A phenylalanine on one helix of the target lies among side chains from two helices of the binder. The target is the TRUD domain of tRNA pseudouridine synthase D from Aliivibrio fischeri, and the binder is a three-helix miniprotein of 68 residues. All structures and binding outcomes here come from a predictive model, not from measurement.

Target sequence: GVPNYFGSQRFGHEGNNVNEARRWGRDNVRTRDNSKRSFYLSAARSWIFNHIVSQRITEGYFSQPVDGDILLDRNDRIVNENVTSEESIQKIQNGELSITAALAGDNQLPTTGTALTLEQPHLDAEPDLMALIRGNRMRHERRAIEL

Starting binder: SEREREFEEMMKRYEKAFKEAEAEVEDEDGDEDDDDDDGEVLQRIARLLDRRLGYSFFFRLLELLESQ

A model of the two together, with the target as the first chain:
């Protein structure tokens, strides 16, 4: 079995699906195979999202909100004021509010301050994945980092 | 290997979820866009895939592709 489902053999060690997504973005690949397009878009957005979440875990911010965070309530409505207050922290612990990270899109990140510093560099580090995402006109979304 | 088997099973789940999401999007609007890349269609499919599989699915799929 080969780890890259959609064509790993052509480029040797560059055969994983994330590298193929980078190539699609870099080369402006166009195809009518919507299953492959959706797969690579999901892979690209998940890769960046996972790096944001991994940094939050490493730095102790998985369950602790930071300045500029965007939270979601149980109805997926945005909460972006007083996000670091003791009240907000208690609501996060109780499941009433959720900390989020970006599913990258063509539009600007809505986070600010510390939260933006946790997210933007991961988009900046992936110009080819962002080219794929923007070329397919995906819109940014907030996604809860905890299941 | 066990990782290869798990990857193959997850790809089967992806293909099934994708076909279901695609069918749902087609039923909603009867969208007749030609060959244009429509970000709204892809966004709607991505949302349905996320609902049915979850972000942890793609995260684990990506982990299975990391070679040792």
């Amino acid at each position: 079995g080969v780890p890259n489902y959609f064509g790993s053999q052509r480029f040797g060690h560059e055969g994983n699906n994330v590298n193929e997504a980078r190539r699609w973005g870099r080369d402006n690949v166009r195809t009518r195979d919507n299953s492959k397009r959706s797969f690579y878009l999901s892979a690209a957005r998940s890769w960046i999202f996972n790096h944001i979440v991994s940094q939050r875990i490493t730095e102790g911010y998985f369950s602790q909100p930071v300045d500029g965070d965007i939270l979601l309530d149980r109805n997926d409505r945005i909460v972006n004021e007083n996000v670091t207050s003791e009240e907000s922290i208690q609501k996060i612990q109780n499941g009433e509010l959720s900390i989020t990270a970006a599913l990258a899109g063509d539009n600007q990140l809505p986070t600010t301050g510390t939260a933006l510093t946790l997210e933007q560099p991961h988009l900046d580090a992936e110009p080819d994945l962002m080219a794929l995402i923007r070329g397919n006109r995906m819109r940014h979304e907030r996604r809860a980092i905890e299941l | 290997s066990e990782r290869e088997r798990e990857f193959e099973e997850m790809m089967k789940r992806y293909e099934k979820a994708f076909k279901e999401a695609e069918a749902e999007v087609e039923d909603e609007d009867g969208d007749e866009d030609d060959d244009d890349d429509d970000g709204e269609v892809l966004q709607r499919i991505a949302r349905l895939l996320d609902r049915r599989l979850g972000y942890s699915f793609f995260f684990r799929l990506l982990e299975l592709l990391e070679s040792q």

That phenylalanine is the target's Phe39, met by the binder's Met11, Tyr14 and Leu61. Each round alters the baseline, the best design so far.

## Round 1: F7H, D35Y, Q43L and L65A

The binder's Gln43, on helix 2, hydrogen-bonds to the target's Glu141 and the backbone of Arg139. On the binder, Leu65 rests against target Asn17, Phe7 grazes target Val2 and Asn17, and Asp35 has no steady partner. The model suggests that F7H, D35Y, Q43L and L65A together leave affinity much lower than before. No reliable pose emerges. Leucine cannot make glutamine's hydrogen bonds, but the blame cannot be assigned to one substitution.

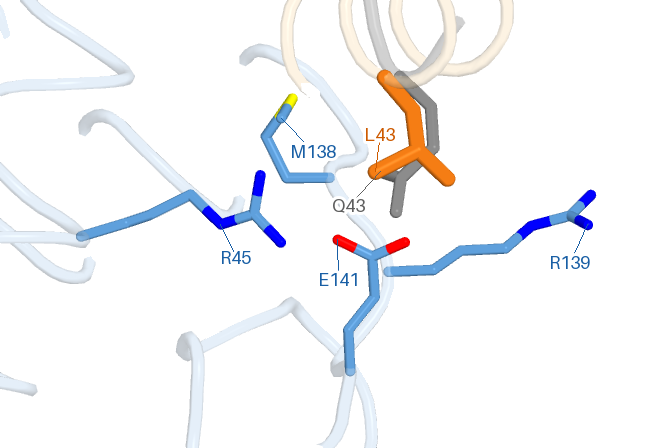
Q43L near target Arg45, Met138, Arg139 and Glu141, with the old side chain gray, the new one orange and target residues blue. The close-ups each come from a single predicted structure, whose polar contacts are dashed; some don't hold up in repeat predictions, and the text doesn't count them.

## Round 2: E4K, E20Q, G30A and F58M

Of these binder positions, only Phe58 on helix 3 steadily touches the target, at Ser42. According to the structural model, E4K, E20Q, G30A and F58M together decrease binding. The pose shifts, Met58 meets target Phe39, and the other three positions still lack partners. The lost ring is a plausible cause, though this round does not isolate it.

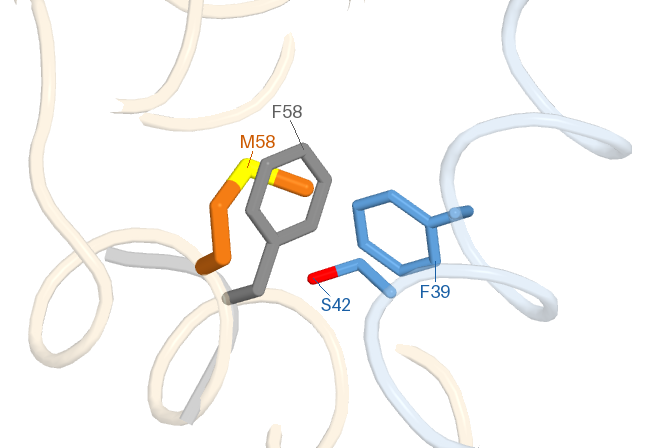
F58M beside target Phe39 and Ser42, with the old binder laid onto the new pose.

## Round 3: Y55P

The binder's Tyr55, in the loop before helix 3, lies against the target's Phe49, Arg143 and Leu147. Carrying Y55P, the predicted complex appears more stable than the baseline, and the substitution is kept. In a shifted pose, proline retains target Arg143 and Leu147 but loses Phe49. The contacts do not explain the gain; proline may stiffen the turn into the helix.

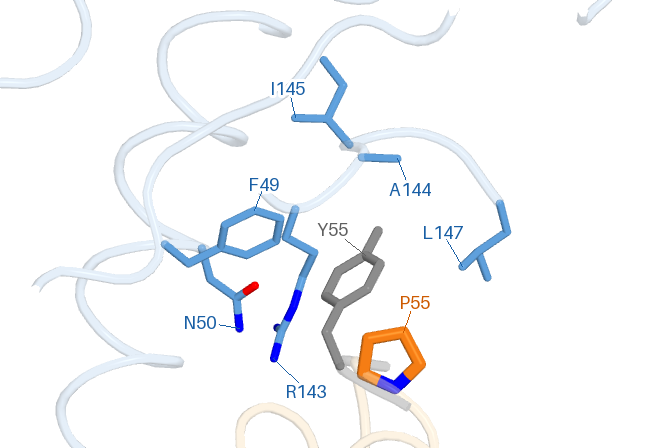
Y55P among target residues including Phe49, Arg143 and Leu147.

## Round 4: R47K

Arg47, on the binder's helix 2, forms a salt bridge with the target's Glu141. In the R47K variant, predicted recognition is far poorer than in the baseline. Lysine still touches the glutamate, but the bridge is gone and the pose moves. Positive charge alone seems insufficient: arginine's longer reach and broad guanidinium group probably suit this carboxylate better.

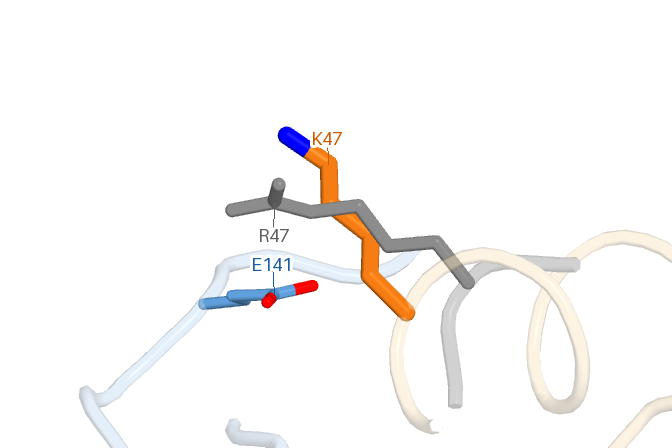
R47K beside target Glu141.

## Round 5: F59S

The binder's Phe59, on helix 3, leans on the target's Asn50. The model suggests that F59S leaves affinity higher than before, and it joins Y55P in the baseline. Serine hydrogen-bonds to the same asparagine. A polar amide is likely better served by a hydroxyl than by a bulky nonpolar ring.

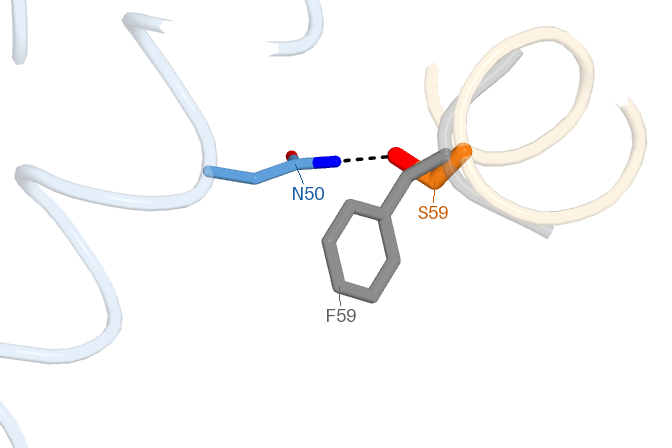
F59S beside target Asn50.

## Round 6: D50E

Asp50, on the binder's helix 2, makes a salt bridge with the target's Arg143. According to the structural model, D50E sharply decreases binding. Glutamate bridges to target Arg45 instead and comes close to the like charge of target Glu141. The pose shifts, and binder Gln43 loses its bond to the target's Arg139 backbone. One extra methylene apparently misplaces the charge.

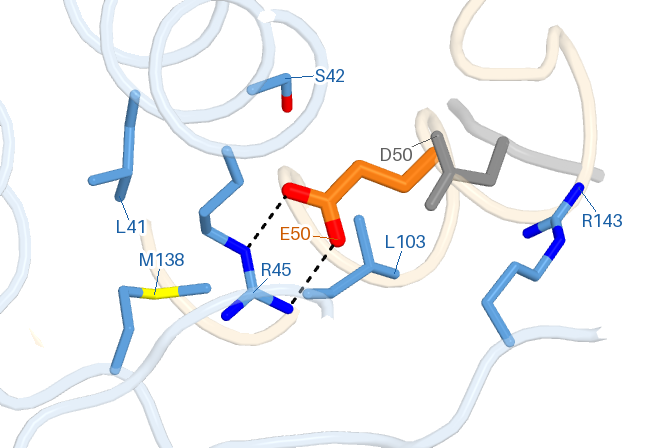
D50E among target residues including Ser42, Arg45 and Arg143.

## Round 7: E66Q

Glu66, just past the binder's helix 3, rests on the target's Trp47. Carrying E66Q, the modelled complex appears about as stable as the baseline, which is retained. Glutamine keeps the contact despite a shift in pose, suggesting that it depends little on charge.

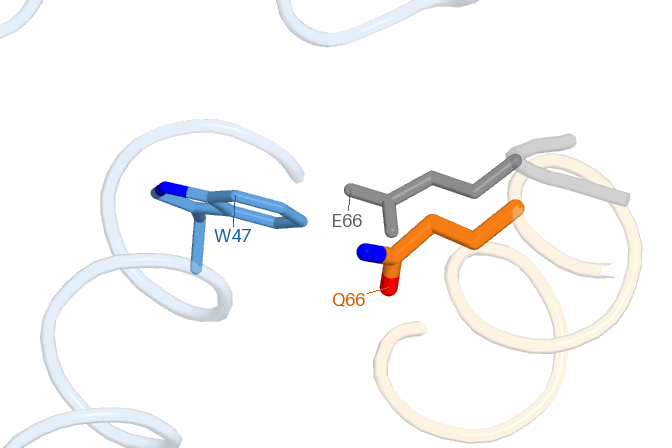
E66Q beside target Trp47, with the old binder laid onto the new pose.

## Round 8: L49M

Leu49, on the binder's helix 2, only brushes the target's Ser38 and Ser42. In the L49M variant, computed recognition is poorer than in the baseline. Methionine finds no steady partner, although binder Tyr14 gains a hydrogen bond to target Ser38. These contacts explain little; leucine may help hold the binder's helices together.

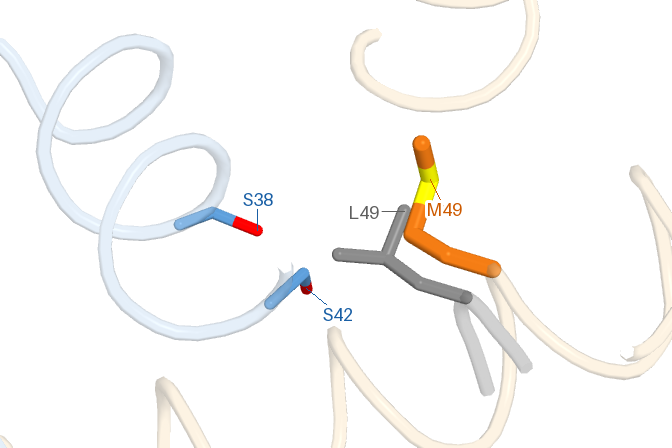
L49M near target Ser38 and Ser42.

## Round 9: F58M

The binder's Phe58 now sits against the target's Phe39 and Ser42. The model suggests that F58M, on its own, leaves affinity much lower than before. Methionine keeps both neighbours and adds target Ala43, so touching more residues is no guarantee of a better fit. A rigid, flat ring probably fills the space beside the target's phenylalanine better than a flexible chain.

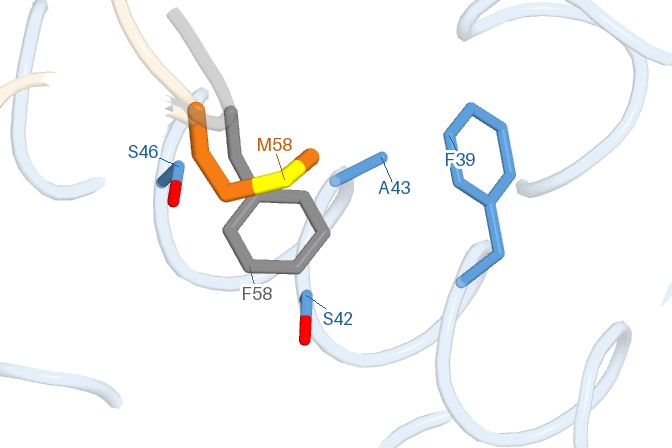
F58M beside target Phe39, Ser42, Ala43 and Ser46.

## Round 10: A46L

Ala46, on the binder's helix 2, lightly touches the target's Ser42, Arg45 and Met138. According to the structural model, A46L decreases binding. Leucine settles against target Ser38. The binder's helix may run too close to the target here to accommodate a large side chain comfortably.

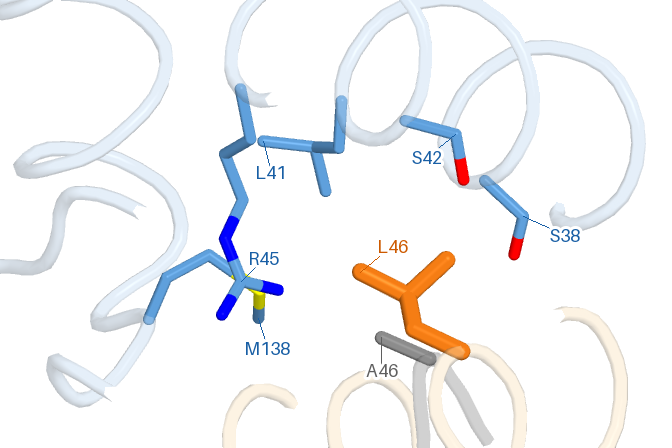
A46L among target residues including Ser38, Ser42, Arg45 and Met138.

## Round 11: L65A

Leu65, at the end of the binder's helix 3, lies against the target's Asn17. Carrying L65A, the predicted complex appears far less stable than the baseline. Alanine scarcely reaches the asparagine, the pose moves, and binder Leu42 loses target Leu41 and Asn136. Position 65 seems to need enough length to anchor this end of the interface.

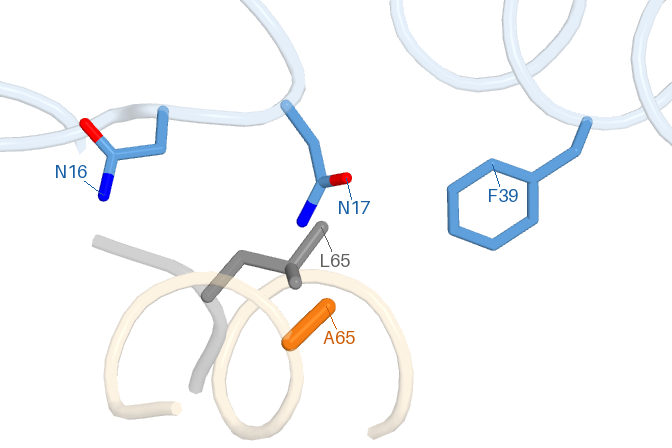
L65A near target Asn16, Asn17 and Phe39.

## Round 12: D36L, G39F, F58M and E66Q

The backbone of the binder's Asp36 hydrogen-bonds to target Arg137, and binder Gly39 skims target Asn136 and Arg137. Binder Phe58 meets target Phe39 and Ser42, while binder Glu66 meets target Trp47. With D36L, G39F, F58M and E66Q, predicted recognition is far poorer than in the baseline. The model cannot place the binder with confidence. F58M was costly alone and may suffice to explain the loss, leaving the roles of D36L and G39F unknown.

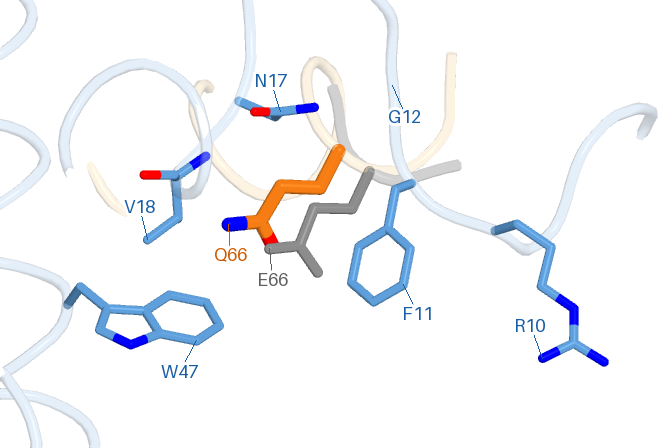
E66Q near target residues including Asn17 and Trp47, with the variant laid onto the earlier design's pose.

## Round 13: Y14E, L42M, I45S and L62V

The binder's Tyr14 lies on target Phe39 and hydrogen-bonds to the target backbone there and at Ser35. Binder Leu42 meets target Arg37, Leu41 and Asn136, binder Ile45 grazes target Ser38, and binder Leu62 touches target Trp47. The model suggests that Y14E, L42M, I45S and L62V leave affinity much lower than before. No dependable pose remains. Nonpolar packing is probably disturbed on all three helices, but the effects cannot be separated.

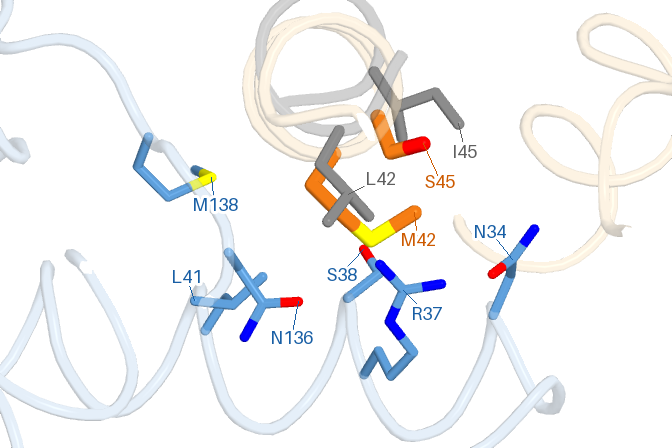
L42M and I45S near target residues including Arg37, Ser38, Leu41 and Asn136.

## Round 14: I45A

Ile45, on the binder's helix 2, makes only glancing contact with the target's Ser38. According to the structural model, I45A greatly decreases binding. Again the binder has no credible placement. So faint a contact hardly explains this. Isoleucine more likely supports the binder's own core, which would also fit the previous round's loss with serine here.

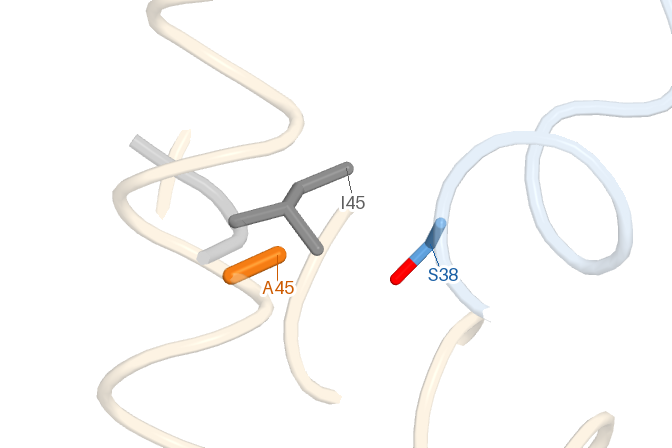
I45A near target Ser38.

## Round 15: D38H, L49I, F58N and E63L

The binder's Phe58 contacts target Phe39 and Ser42. Binder Asp38 brushes target Arg37, binder Leu49 brushes target Ser38 and Ser42, and binder Glu63 has no steady partner. Carrying D38H, L49I, F58N and E63L, the modelled complex appears far less stable than the baseline. The pose shifts, Asn58 only grazes target Gly7, and binder Glu15 loses its hydrogen bond to target Ser35. This fits a need for the ring at 58, though the other substitutions may contribute.

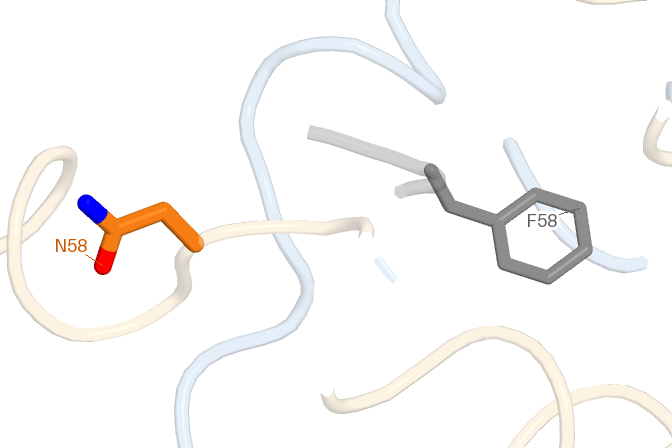
F58N, with the old binder laid onto the new pose and no target residue close enough to be drawn.

## Round 16: E22R

Glu22, on the binder's helix 1, just reaches the target's Asn34. In the E22R variant, predicted recognition is poorer than in the baseline. Arginine makes no steady contact. The cause is unclear, although positive charge may be unwelcome near the target's Arg37.

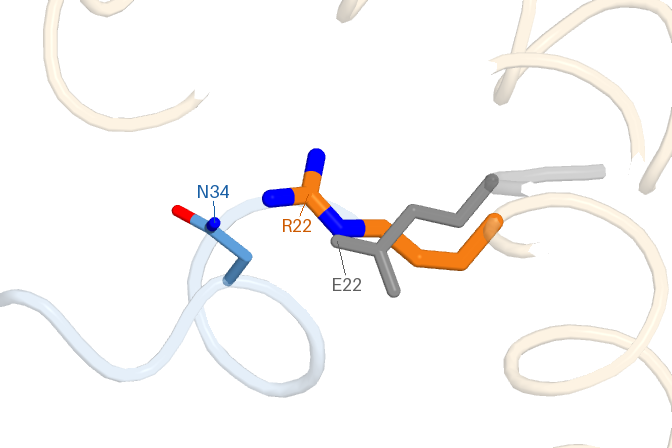
E22R near target Asn34.

## Round 17: G39E

Gly39, early in the binder's helix 2, skims the target's Asn136 and Arg137. The model suggests that G39E leaves affinity much lower than before. Glutamate gains a salt bridge to target Arg30, but the pose moves: binder Leu42 loses target Asn136, and binder Gln43 loses its bond to the target's Arg139 backbone. Glycine probably allows a close approach that a side chain obstructs, consistent with the round containing G39F.

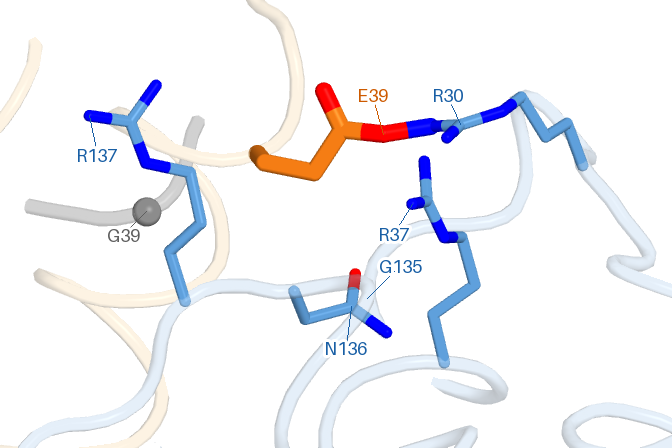
G39E among target residues including Arg30, Asn136 and Arg137.

## Round 18: F7Y, Y14F, L65N and E66Q

The binder's Phe7 has no steady partner, while its Tyr14 lies on target Phe39 and hydrogen-bonds to the target backbone. Binder Leu65 and Glu66 touch target Asn17 and Trp47, respectively. According to the structural model, F7Y, Y14F, L65N and E66Q together increase binding, and all are kept.

Tyr7 hydrogen-bonds to target Asn17. Asn65 bonds to that residue's side chain and backbone and also touches target Asn16. Phe14 gives up its hydrogen bonds but stays on target Phe39, and Gln66 stays on target Trp47. The polar network around the target's Asn17 is a likely source of the gain, though no single substitution can be credited.

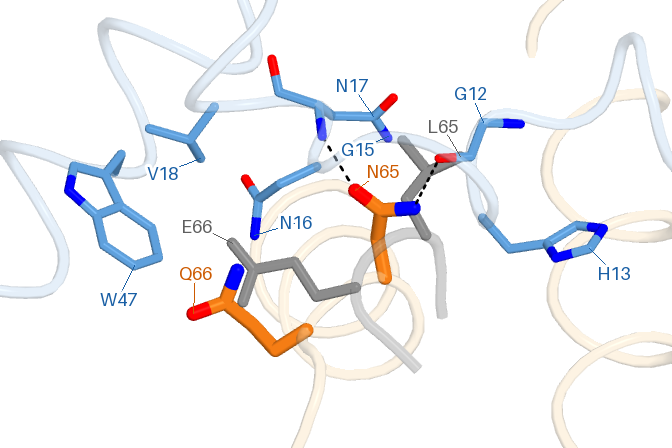
L65N and E66Q near target residues including Asn16, Asn17 and Trp47.

## What the target asks of a binder

The best design carries F7Y, Y14F, Y55P, F59S, L65N and E66Q. It is predicted to bind far better than the starting design, with a confidently modelled interface.

Its sequence: SEREREYEEMMKRFEKAFKEAEAEVEDEDGDEDDDDDDGEVLQRIARLLDRRLGPSFFSRLLELNQSQ

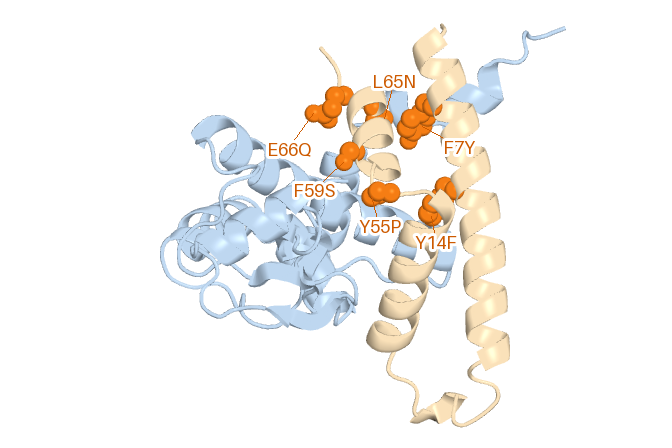
The final complex, with the target pale blue, the binder pale orange and side chains that differ from the start shown as orange spheres.

The predictions favor a nonpolar cluster around the target's Phe39, formed by binder Met11, Phe14, Phe58 and Leu61. The ring at 58 has the clearest support, while the hydroxyl at 14 appears dispensable. Binder Leu42 and Leu62 extend the packing to target Leu41 and Trp47, though neither is tested alone.

At the target's asparagines, the predictions favor hydrogen-bonding partners: binder Ser59 for target Asn50 and, as part of a combined change, binder Tyr7 and Asn65 for target Asn17. Along helix 2 they favor exact charge geometry, with binder Arg47 facing target Glu141, binder Asp50 facing target Arg143, and binder Gln43 bonding alongside. Proline suits the binder's loop at 55, and either glutamate or glutamine serves at 66.

The predictions argue against swapping the binder's salt-bridging residues for similar ones, adding bulk at 39 or 46, shortening 65 to alanine, or placing arginine at 22. They also favor keeping the binder's Ile45 and Leu49, which hardly touch the target but may hold its helices in the shape this site requires.